# A minibinder against an actinomycete DsbA-family protein

The binder covers a helix of its target, a predicted DsbA-family dithiol-disulfide isomerase from Actinomycetes, along with a loop on one side and a pair of strands on the other. Every structure and effect here comes from a prediction model, and real binding may differ.

Target (possibly one domain of the protein): MTVDVTPGTVAVYTDVVCAWSTVALHRFYAARSRLGLDGAVRIDHRLFLLEDVNSFAIPMRMLNAELPVVGQLEPDLGITPWQGQPSDWPVTVLLANEAVHAAKTQSPAAAEQLDMALRLAFFRDSRCISMLHEVLDVARGCDAVDAGALAAALDDGRARGPMMADYRAHAGEVQGSPHFFLADGSDVHNPGTEQHSSAAGYPVVDSDDPSVYDDLVRRAAGMPR

Starting binder: MSEELSEELKKVHEELIKLAEEIKKIKDKNSEEYEKLFKKAIDIVQELMRKAGVKLLNYGVEVQKQIDEIFDVYMEIIDHRYFG

Backbone model:
């Protein structure tokens, strides 16, 4: 039951509030750019909805234990523990994930830009991406995104059904966020990074090799290893 | 190097304990004073992770224990703002 992957894309199962996938996507884009392959392969965003898997919103306490560690994997992203007002904690990010999926219908570039922008709005800027006006404000800052078309797509919910159908159909095949599926039929969960939870609840990074993304990008572009 | 890191960890731990005590004395959790102290606690932990690097978390049992203690205090500060 392999995830269907369109040639020229990499299907990635992810949640916008997953810090590990934020690092992973950044590394994918950096490797793609470094290899001169920006025109050869695009991310196809799929959903791994952490709040649904866990049956509750991601606990702020858990994220704030995680983020000082995960942020150091890619310090230039500016990932920081969440510091917003308690009332602004995003209790659902279904709309933010849906916005990324709606942007896919405009272009892969729109979805890629919006996805990272929403992640940084949350992880760097402590913004409440549960709120439609916050999602649209982020979108208006994205040159690749038609924010008006996005607002219309969110208003009639046209992206929600297909996004959720794919999520449910492949739940048994996805290990977590991020999980990459390639057109050659291979898959990898959280490439190049191994970690475990400490007794105190923060992650301990056992190994981390960002160079694996060069191979991942080449394979996604259909190039030999 | 392990000894240098251990001394840095002791300093961070003591600083966070003091900061947690100061934060708990402030009644208005929305005040500018509270927010500045909370951000300072965040900055201290982030700077420690920046200096130590993520792979230094695989150091031996004693360094790991010190980091656990630091995170316990840090999480008390998080809890105080959001749950206490």
């Amino acid at each position: 039951m392999t995830v269907d992957v369109t040639p020229g894309t990499v299907a990635v199962y992810t949640d916008v509030v997953c810090a590990w996938s934020t690092v992973a996507l950044h590394r994918f884009y950096a490797a793609r750019s470094r290899l001169g392959l920006d025109g050869a392969v695009r991310i196809d965003h799929r959903l791994f909805l952490l709040e649904d898997v866990n049956s509750f919103a991601i606990p702020m306490r858990m994220l704030n234990a995680e983020l000082p560690v995960v942020g150091q994997l890619e310090p230039d992203l500016g990932i920081t523990p969440w510091q917003g007002q308690p009332s602004d904690w995003p209790v659902t990010v279904l709309l933010a994930n849906e916005a990324v999926h709606a942007a896919k219908t405009q272009s892969p570039a729109a979805a890629e830009q919006l996805d990272m922008a929403l992640r940084l709005a949350f992880f760097r800027d402590s913004r409440c991406i549960s709120m439609l006006h916050e999602v649209l404000d982020v979108a208006r800052g994205c040159d690749a995104v038609d924010a008006g078309a996005l607002a219309a797509a969110l208003d009639d919910g046209r992206a929600r059904g297909p996004m959720m159908a794919d999520y449910r159909a492949h739940a048994g095949e996805v290990q977590g966020s991020p999980h990459f599926f390639l057109a050659d039929g291979s898959d990898v969960h959280n490439p190049g990074t191994e970690q475990h939870s400490s007794a105190a609840g923060y992650p301990v990074v056992d190994s981390d090799d960002p160079s694996v993304y060069d191979d991942l990008v080449r394979r996604a572009a259909g190039m030999p290893r | 190097m392990s000894e240098e890191l251990s001394e840095e960890l002791k300093k961070v731990h003591e600083e966070l304990i003091k900061l947690a005590e100061e934060i708990k004395k402030i009644k208005d959790k929305n005040s500018e004073e509270y927010e500045k102290l909370f951000k300072k606690a965040i900055d201290i932990v982030q700077e420690l992770m920046r200096k130590a690097g993520v792979k230094l978390l695989n150091y031996g049992v004693e360094v790991q224990k010190q980091i656990d203690e630091i995170f316990d205090v840090y999480m008390e500060i998080i809890d105080h703002r959001y749950f206490g």

The target helix runs through Arg61 and Pro68, the loop holds Pro81, and the strands carry Tyr202 and Val205. The binder meets them with its second and third helices and their connecting loop. Swaps are always in the binder, and the residues they touch are the target's. Each variant is compared with the working design, the best so far.

## The target helix and its neighbouring loop

The first variant combines K39R, F71T and I78T. Lys39 grazes Gln83, Phe71 packs against Ala65, Pro68 and Tyr202, and Ile78 rests on Asn64. Predicted binding is much weaker, with no reliable pose. Threonine is probably too small to replace the ring at 71.

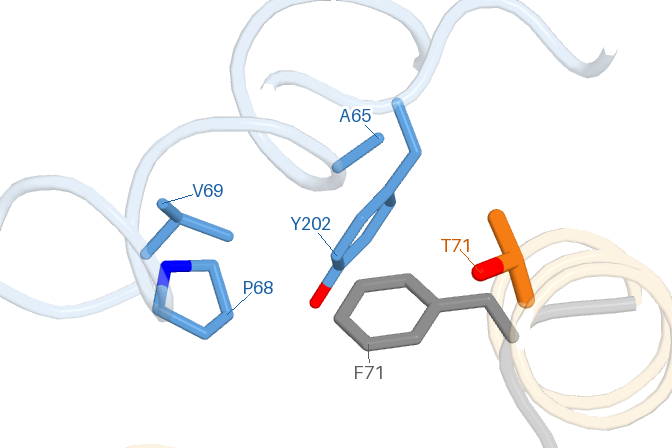
F71T near target Ala65, Pro68 and Tyr202, with the old side chain gray, the new one orange and target residues blue. Each close-up shows one of several predicted models, with close polar atoms joined by dashes; the description keeps to bonds found in a majority of the models.

Next come I42Y, M49W and Y74H. Ile42 lies against Pro81 and Gln83, Met49 against Pro68 and Gln72, and Tyr74 against Pro68 and Asn64, whose backbone it hydrogen-bonds. Predicted binding is far weaker, and the complex cannot be placed confidently. Bulky rings at 42 and 49 may crowd the interface.

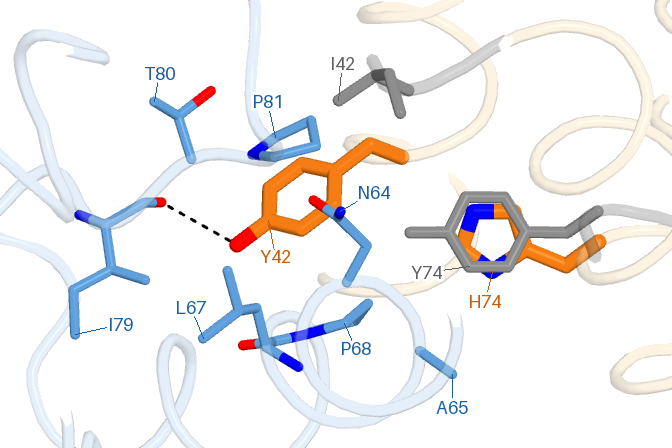
I42Y and Y74H near target Asn64, Pro68 and Pro81.

I42V trims the side chain on Pro81 and Gln83, while I67F and D68V replace residues touching Tyr202; Asp68 hydrogen-bonds to it and also meets Ala200. The result is much weaker predicted binding. Val42 keeps only Pro81, Phe67 finds no steady partner, and Val68 cannot make the hydrogen bond, so both flanks seem to loosen.

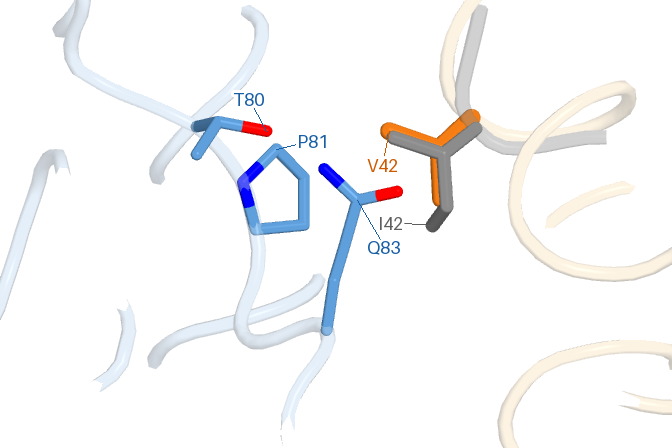
I42V beside target Thr80, Pro81 and Gln83.

V54M, M75R and Y82Q follow. Val54 touches Gln72, Leu73 and Val205, Met75 covers Arg61 and Ala65, and Tyr82 lies on Met60, Trp82 and Pro86 while bonding to the Gly84 backbone. Predicted binding weakens sharply. Met54 keeps its partners, but Gln82 retains only Met60, and Arg75 brings a positive charge near Arg61, which likely repels it.

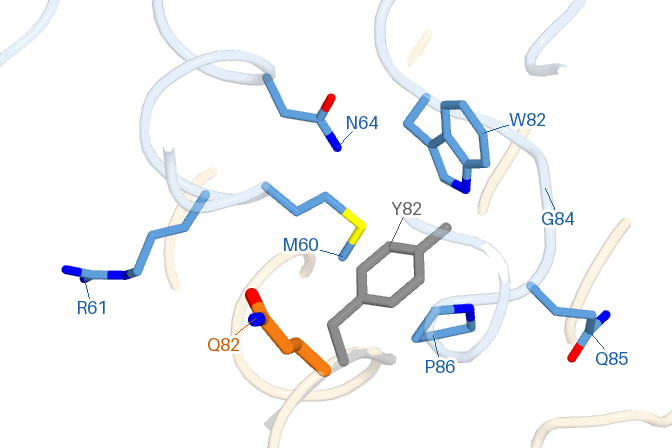
Y82Q among target Met60, Trp82, Gly84 and Pro86.

## The strands and the edges of the site

N58Q alters a residue bonded to the Val205 backbone, D68S the one bonded to Tyr202, and F71M the ring over Ala65, Pro68 and Tyr202. This variant has weaker predicted binding. Gln58 loses steady contact, Ser68 only brushes the target, and Met71 holds just Tyr202, perhaps because a flexible chain covers less surface than a ring.

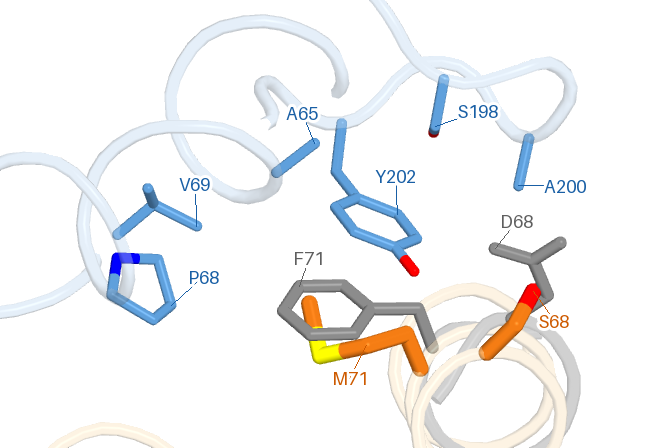
F71M and D68S near target Ala65, Ala200 and Tyr202.

In E35M, V45I and V54R, the outgoing glutamate hydrogen-bonds to Gln85, Val45 sits on Pro68, and Val54 touches Gln72, Leu73 and Val205. Predicted binding is about the same. Ile45 stays on Pro68 and Met35 loses the bond. Arg54 bonds to the Leu73 backbone and forms a salt bridge with Asp208, but approaches the target's Arg27, so gains and costs may cancel.

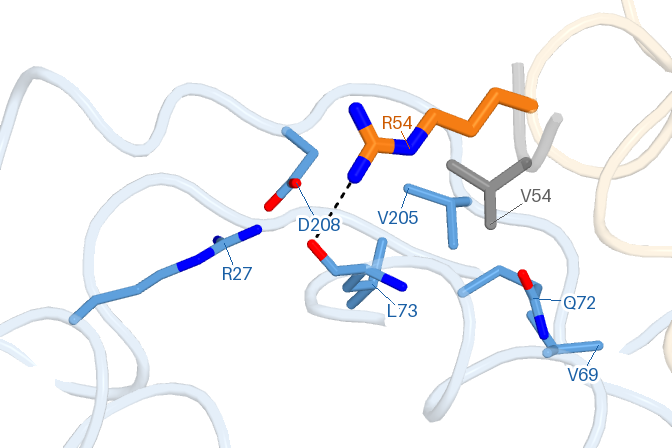
V54R among target Arg27, Leu73 and Asp208.

K39R and F83M change residues that skim Gln83 and Arg61 respectively. With them comes Q46H, where glutamine packs against Thr80 and Pro81 and hydrogen-bonds to Thr80 and the Ile79 backbone. Predicted binding comes out weaker. Arg39 still skims and Met83 has no lasting contact. His46 keeps the packing but gives up the hydrogen bonds with nothing in return, a plausible cost.

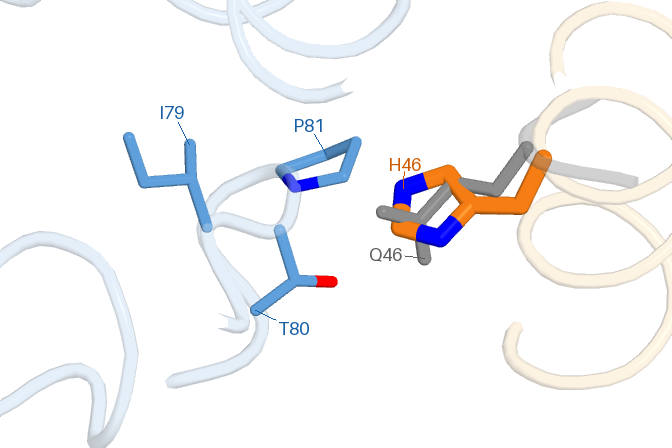
Q46H beside target Ile79, Thr80 and Pro81.

Another variant joins K39R to F38N and Y74I. Phe38 leans on Gln83, which Lys39 grazes, and Tyr74 spans Asn64 and Pro68. Predicted binding is far weaker, leaving no trustworthy pose. Isoleucine cannot supply tyrosine's bond to the Asn64 backbone, though losing the ring at 38 could also matter.

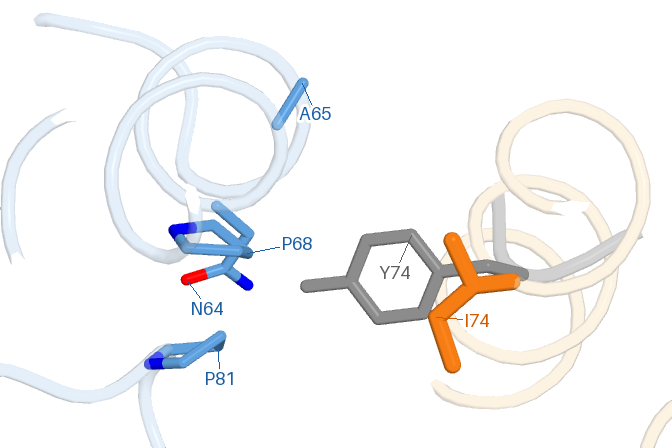
Y74I near target Asn64, Ala65 and Pro68.

## Around Pro68 and Tyr202

M49K, D68G and R81F replace the methionine on Pro68 and Gln72, the aspartate on Ala200 and Tyr202, and an arginine that brushes the loop from Gln83 to Pro86. Much weaker binding is predicted, and no dependable pose emerges. Lysine probably puts charge on a nonpolar patch, while glycine can destabilize a helix.

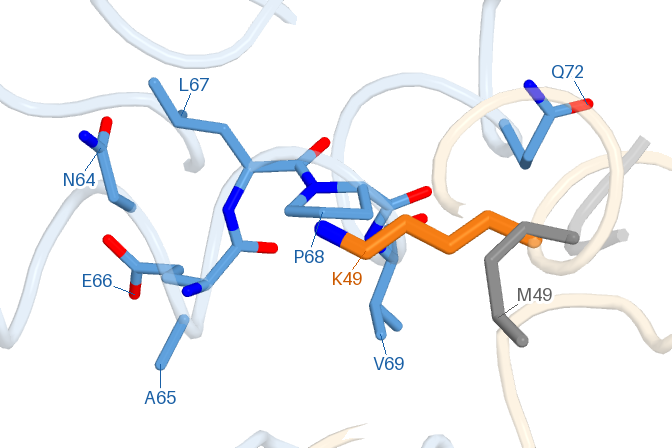
M49K, overlaid on the earlier design's pose, near target Pro68, Val69 and Gln72.

M49F changes the same methionine, alongside I67V at Tyr202 and Y82I at Met60, Trp82, Gly84 and Pro86. Predicted binding is stronger, and all three swaps enter the working design. Phe49 reaches Pro68, Val69 and Tyr202, Val67 stays on Tyr202, and Ile82 settles on Met60 and Arg61. The binder's Phe71 trades Pro68 for Ala200 and Gly201. Phenylalanine may bridge the target's helix and strand without tryptophan's bulk, but no swap is tested alone.

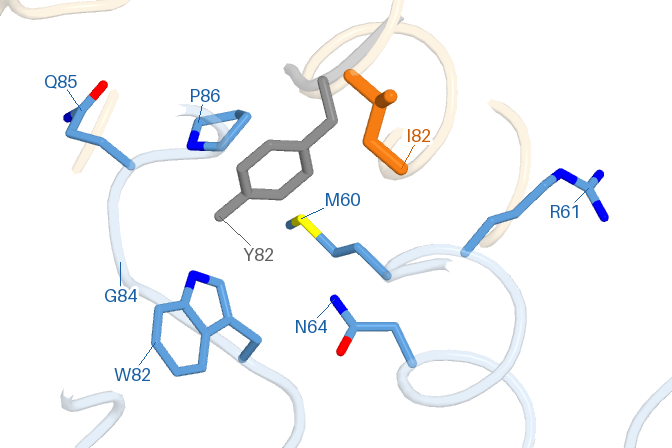
Y82I among target Met60, Arg61, Trp82 and Pro86.

On that background come V12I, Q46M and D72N. Val12 has no steady target contact, Gln46 engages Ile79, Thr80 and Pro81, and Asp72 grazes Ala200. The model predicts stronger binding, so these swaps are carried forward too. Ile12 and Asn72 add no contacts, whereas Met46 packs between Pro68 and Pro81 and its backbone bonds to Gln72. The binder's Val54 also gains a backbone hydrogen bond with Val205, and its Lys55 packs there. Nonpolar packing at 46 may more than repay the lost polar contacts.

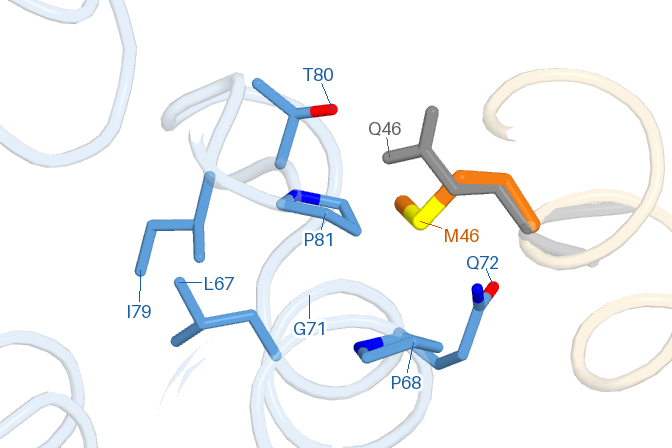
Q46M among target Pro68, Gln72, Thr80 and Pro81.

## The periphery and the Arg61 end

K18S, L57P and N58H affect lightly engaged positions: Leu57 brushes His196, Val204 and Asp206, and the others have no steady contact in the working design. Predicted binding is essentially unchanged. Pro57 skims Val204 while Ser18 and His58 find no partner, so little seems to be at stake.

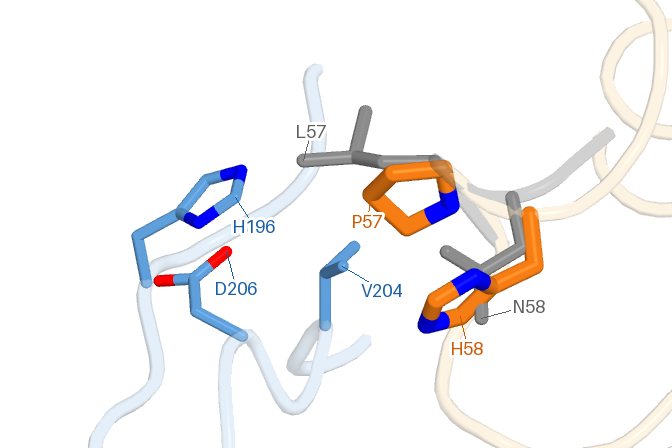
L57P and N58H near target His196, Val204 and Asp206.

D68E, M75I and I82G alter the aspartate bonded to Tyr202, the methionine on Arg61 and Ala65, and the isoleucine on Met60 and Arg61. Here predicted binding is weaker. Each newcomer makes only glancing contact. Glutamate keeps the charge but loses the hydrogen bond, suggesting that side-chain length matters at 68.

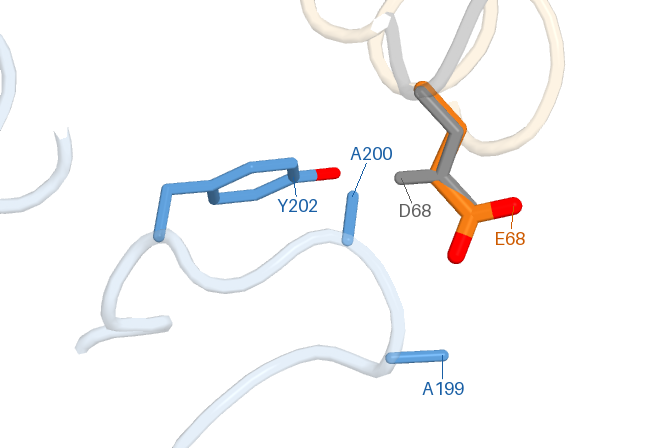
D68E beside target Ala199, Ala200 and Tyr202.

F49L, R50K and D79N come next. Phe49 covers Pro68, Val69, Gln72 and Tyr202, Arg50 grazes Gln72, and Asp79 forms a salt bridge with Arg61. Predicted binding becomes much weaker. Lys50 still grazes Gln72, but Leu49 keeps only Pro68 and Val69, and neutral Asn79 cannot form the bridge. Either loss could be responsible.

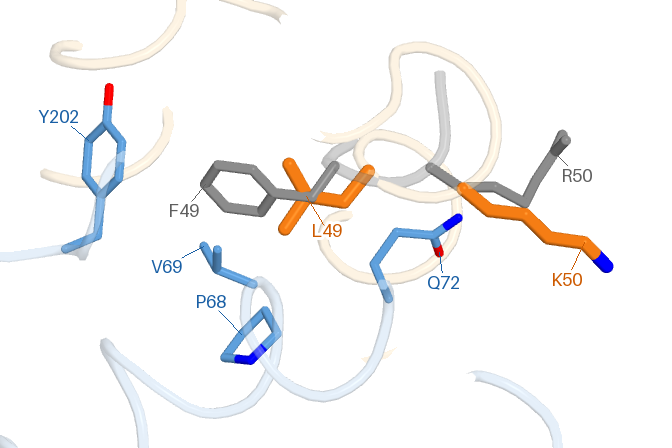
F49L and R50K near target Pro68, Val69, Gln72 and Tyr202.

## The patch between Ala65 and Ala200

E35R, I42P and F71L replace the glutamate bonded to Gln85, the isoleucine on Pro81 and Gln83, and the ring covering Ala65, Ala200, Gly201 and Tyr202. Far weaker predicted binding follows. Arg35 loses contact, Pro42 keeps only Pro81, and Leu71 only Tyr202. Proline likely distorts the binder's second helix, and leucine seems to underfill the patch.

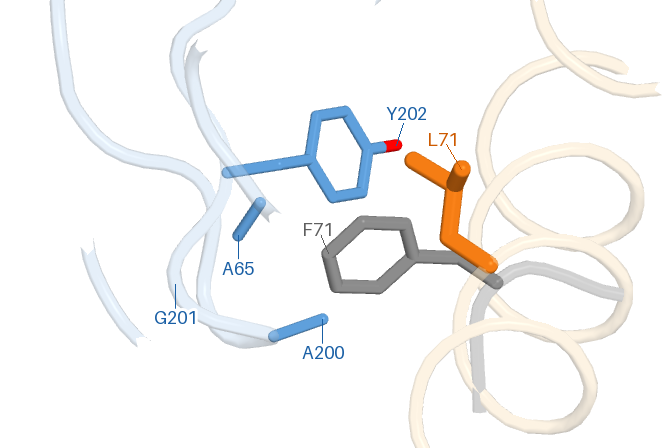
F71L among target Ala65, Ala200, Gly201 and Tyr202.

F71Y adds a hydroxyl to that ring, together with K55R and R81E. Lys55 lies on Val205 and Ser207, and Arg81 touches Pro86 and bonds to the Gln83 and Gly84 backbones. Predicted binding is weaker. Tyr71 keeps its packing and gains a bond to the Ala65 backbone, so the fault may lie elsewhere: Arg55 loses contact, and Glu81 cannot donate arginine's hydrogen bonds.

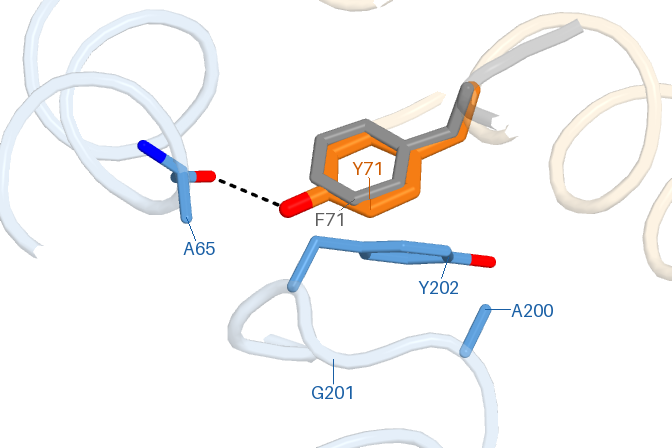
F71Y among target Ala65, Ala200, Gly201 and Tyr202.

L57I, D68T and M75E change the leucine skimming the strands, the aspartate on Ala200 and Tyr202, and the methionine over Arg61 and Ala65. For this variant, predicted binding is much weaker. Ile57 brushes Val204, Thr68 still bonds to Tyr202, and Glu75 forms a salt bridge with Arg61. Packing on Ala200 and Ala65 is lost at 68 and 75, and the bridge apparently does not compensate.

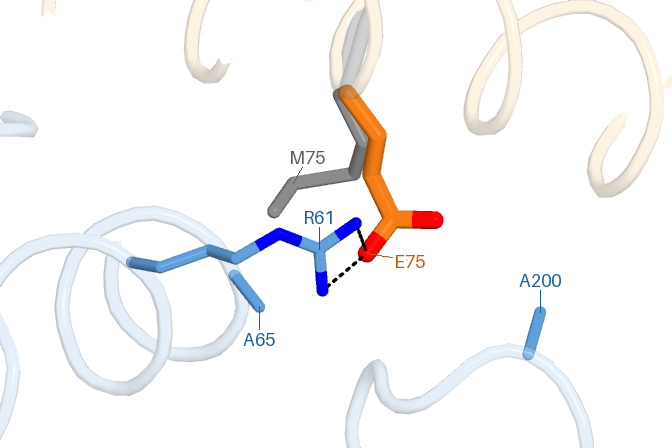
M75E near target Arg61, Ala65 and Ala200.

## What the target wants

The best design carries V12I, Q46M, M49F, I67V, D72N and Y82I. Its predicted binding is stronger than the starting binder's, with a confidently modelled interface.

Final binder: MSEELSEELKKIHEELIKLAEEIKKIKDKNSEEYEKLFKKAIDIVMELFRKAGVKLLNYGVEVQKQVDEIFNVYMEIIDHRIFG

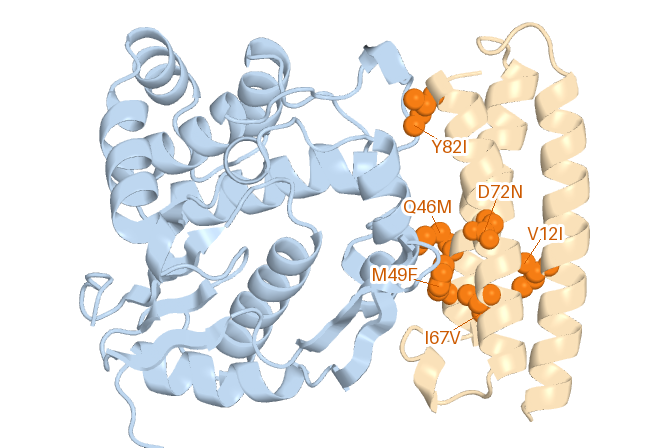
The final complex, with the target pale blue, the binder pale orange and the changed side chains as orange spheres.

The predictions favor a nonpolar centre on the binder: Phe49 reaching from Pro68 to Tyr202, Phe71 spanning Ala65 to Tyr202, Met46 between the target's prolines and Ile42 on Pro81. At the Arg61 end, they favor uncharged packing from Met75 and Ile82.

Around that centre, they favor keeping the binder's polar anchors: Asp68 to Tyr202, Tyr74 to the Asn64 backbone, Asp79 to Arg61 and Arg81 to the loop backbone. Binder positions 18, 57 and 58 look more tolerant.

Because swaps come in groups, individual roles remain inferences. Still, the predictions argue against small or nonaromatic residues at 71, lysine or tryptophan at 49, either charge at 75, and proline or glycine in the contacting helices.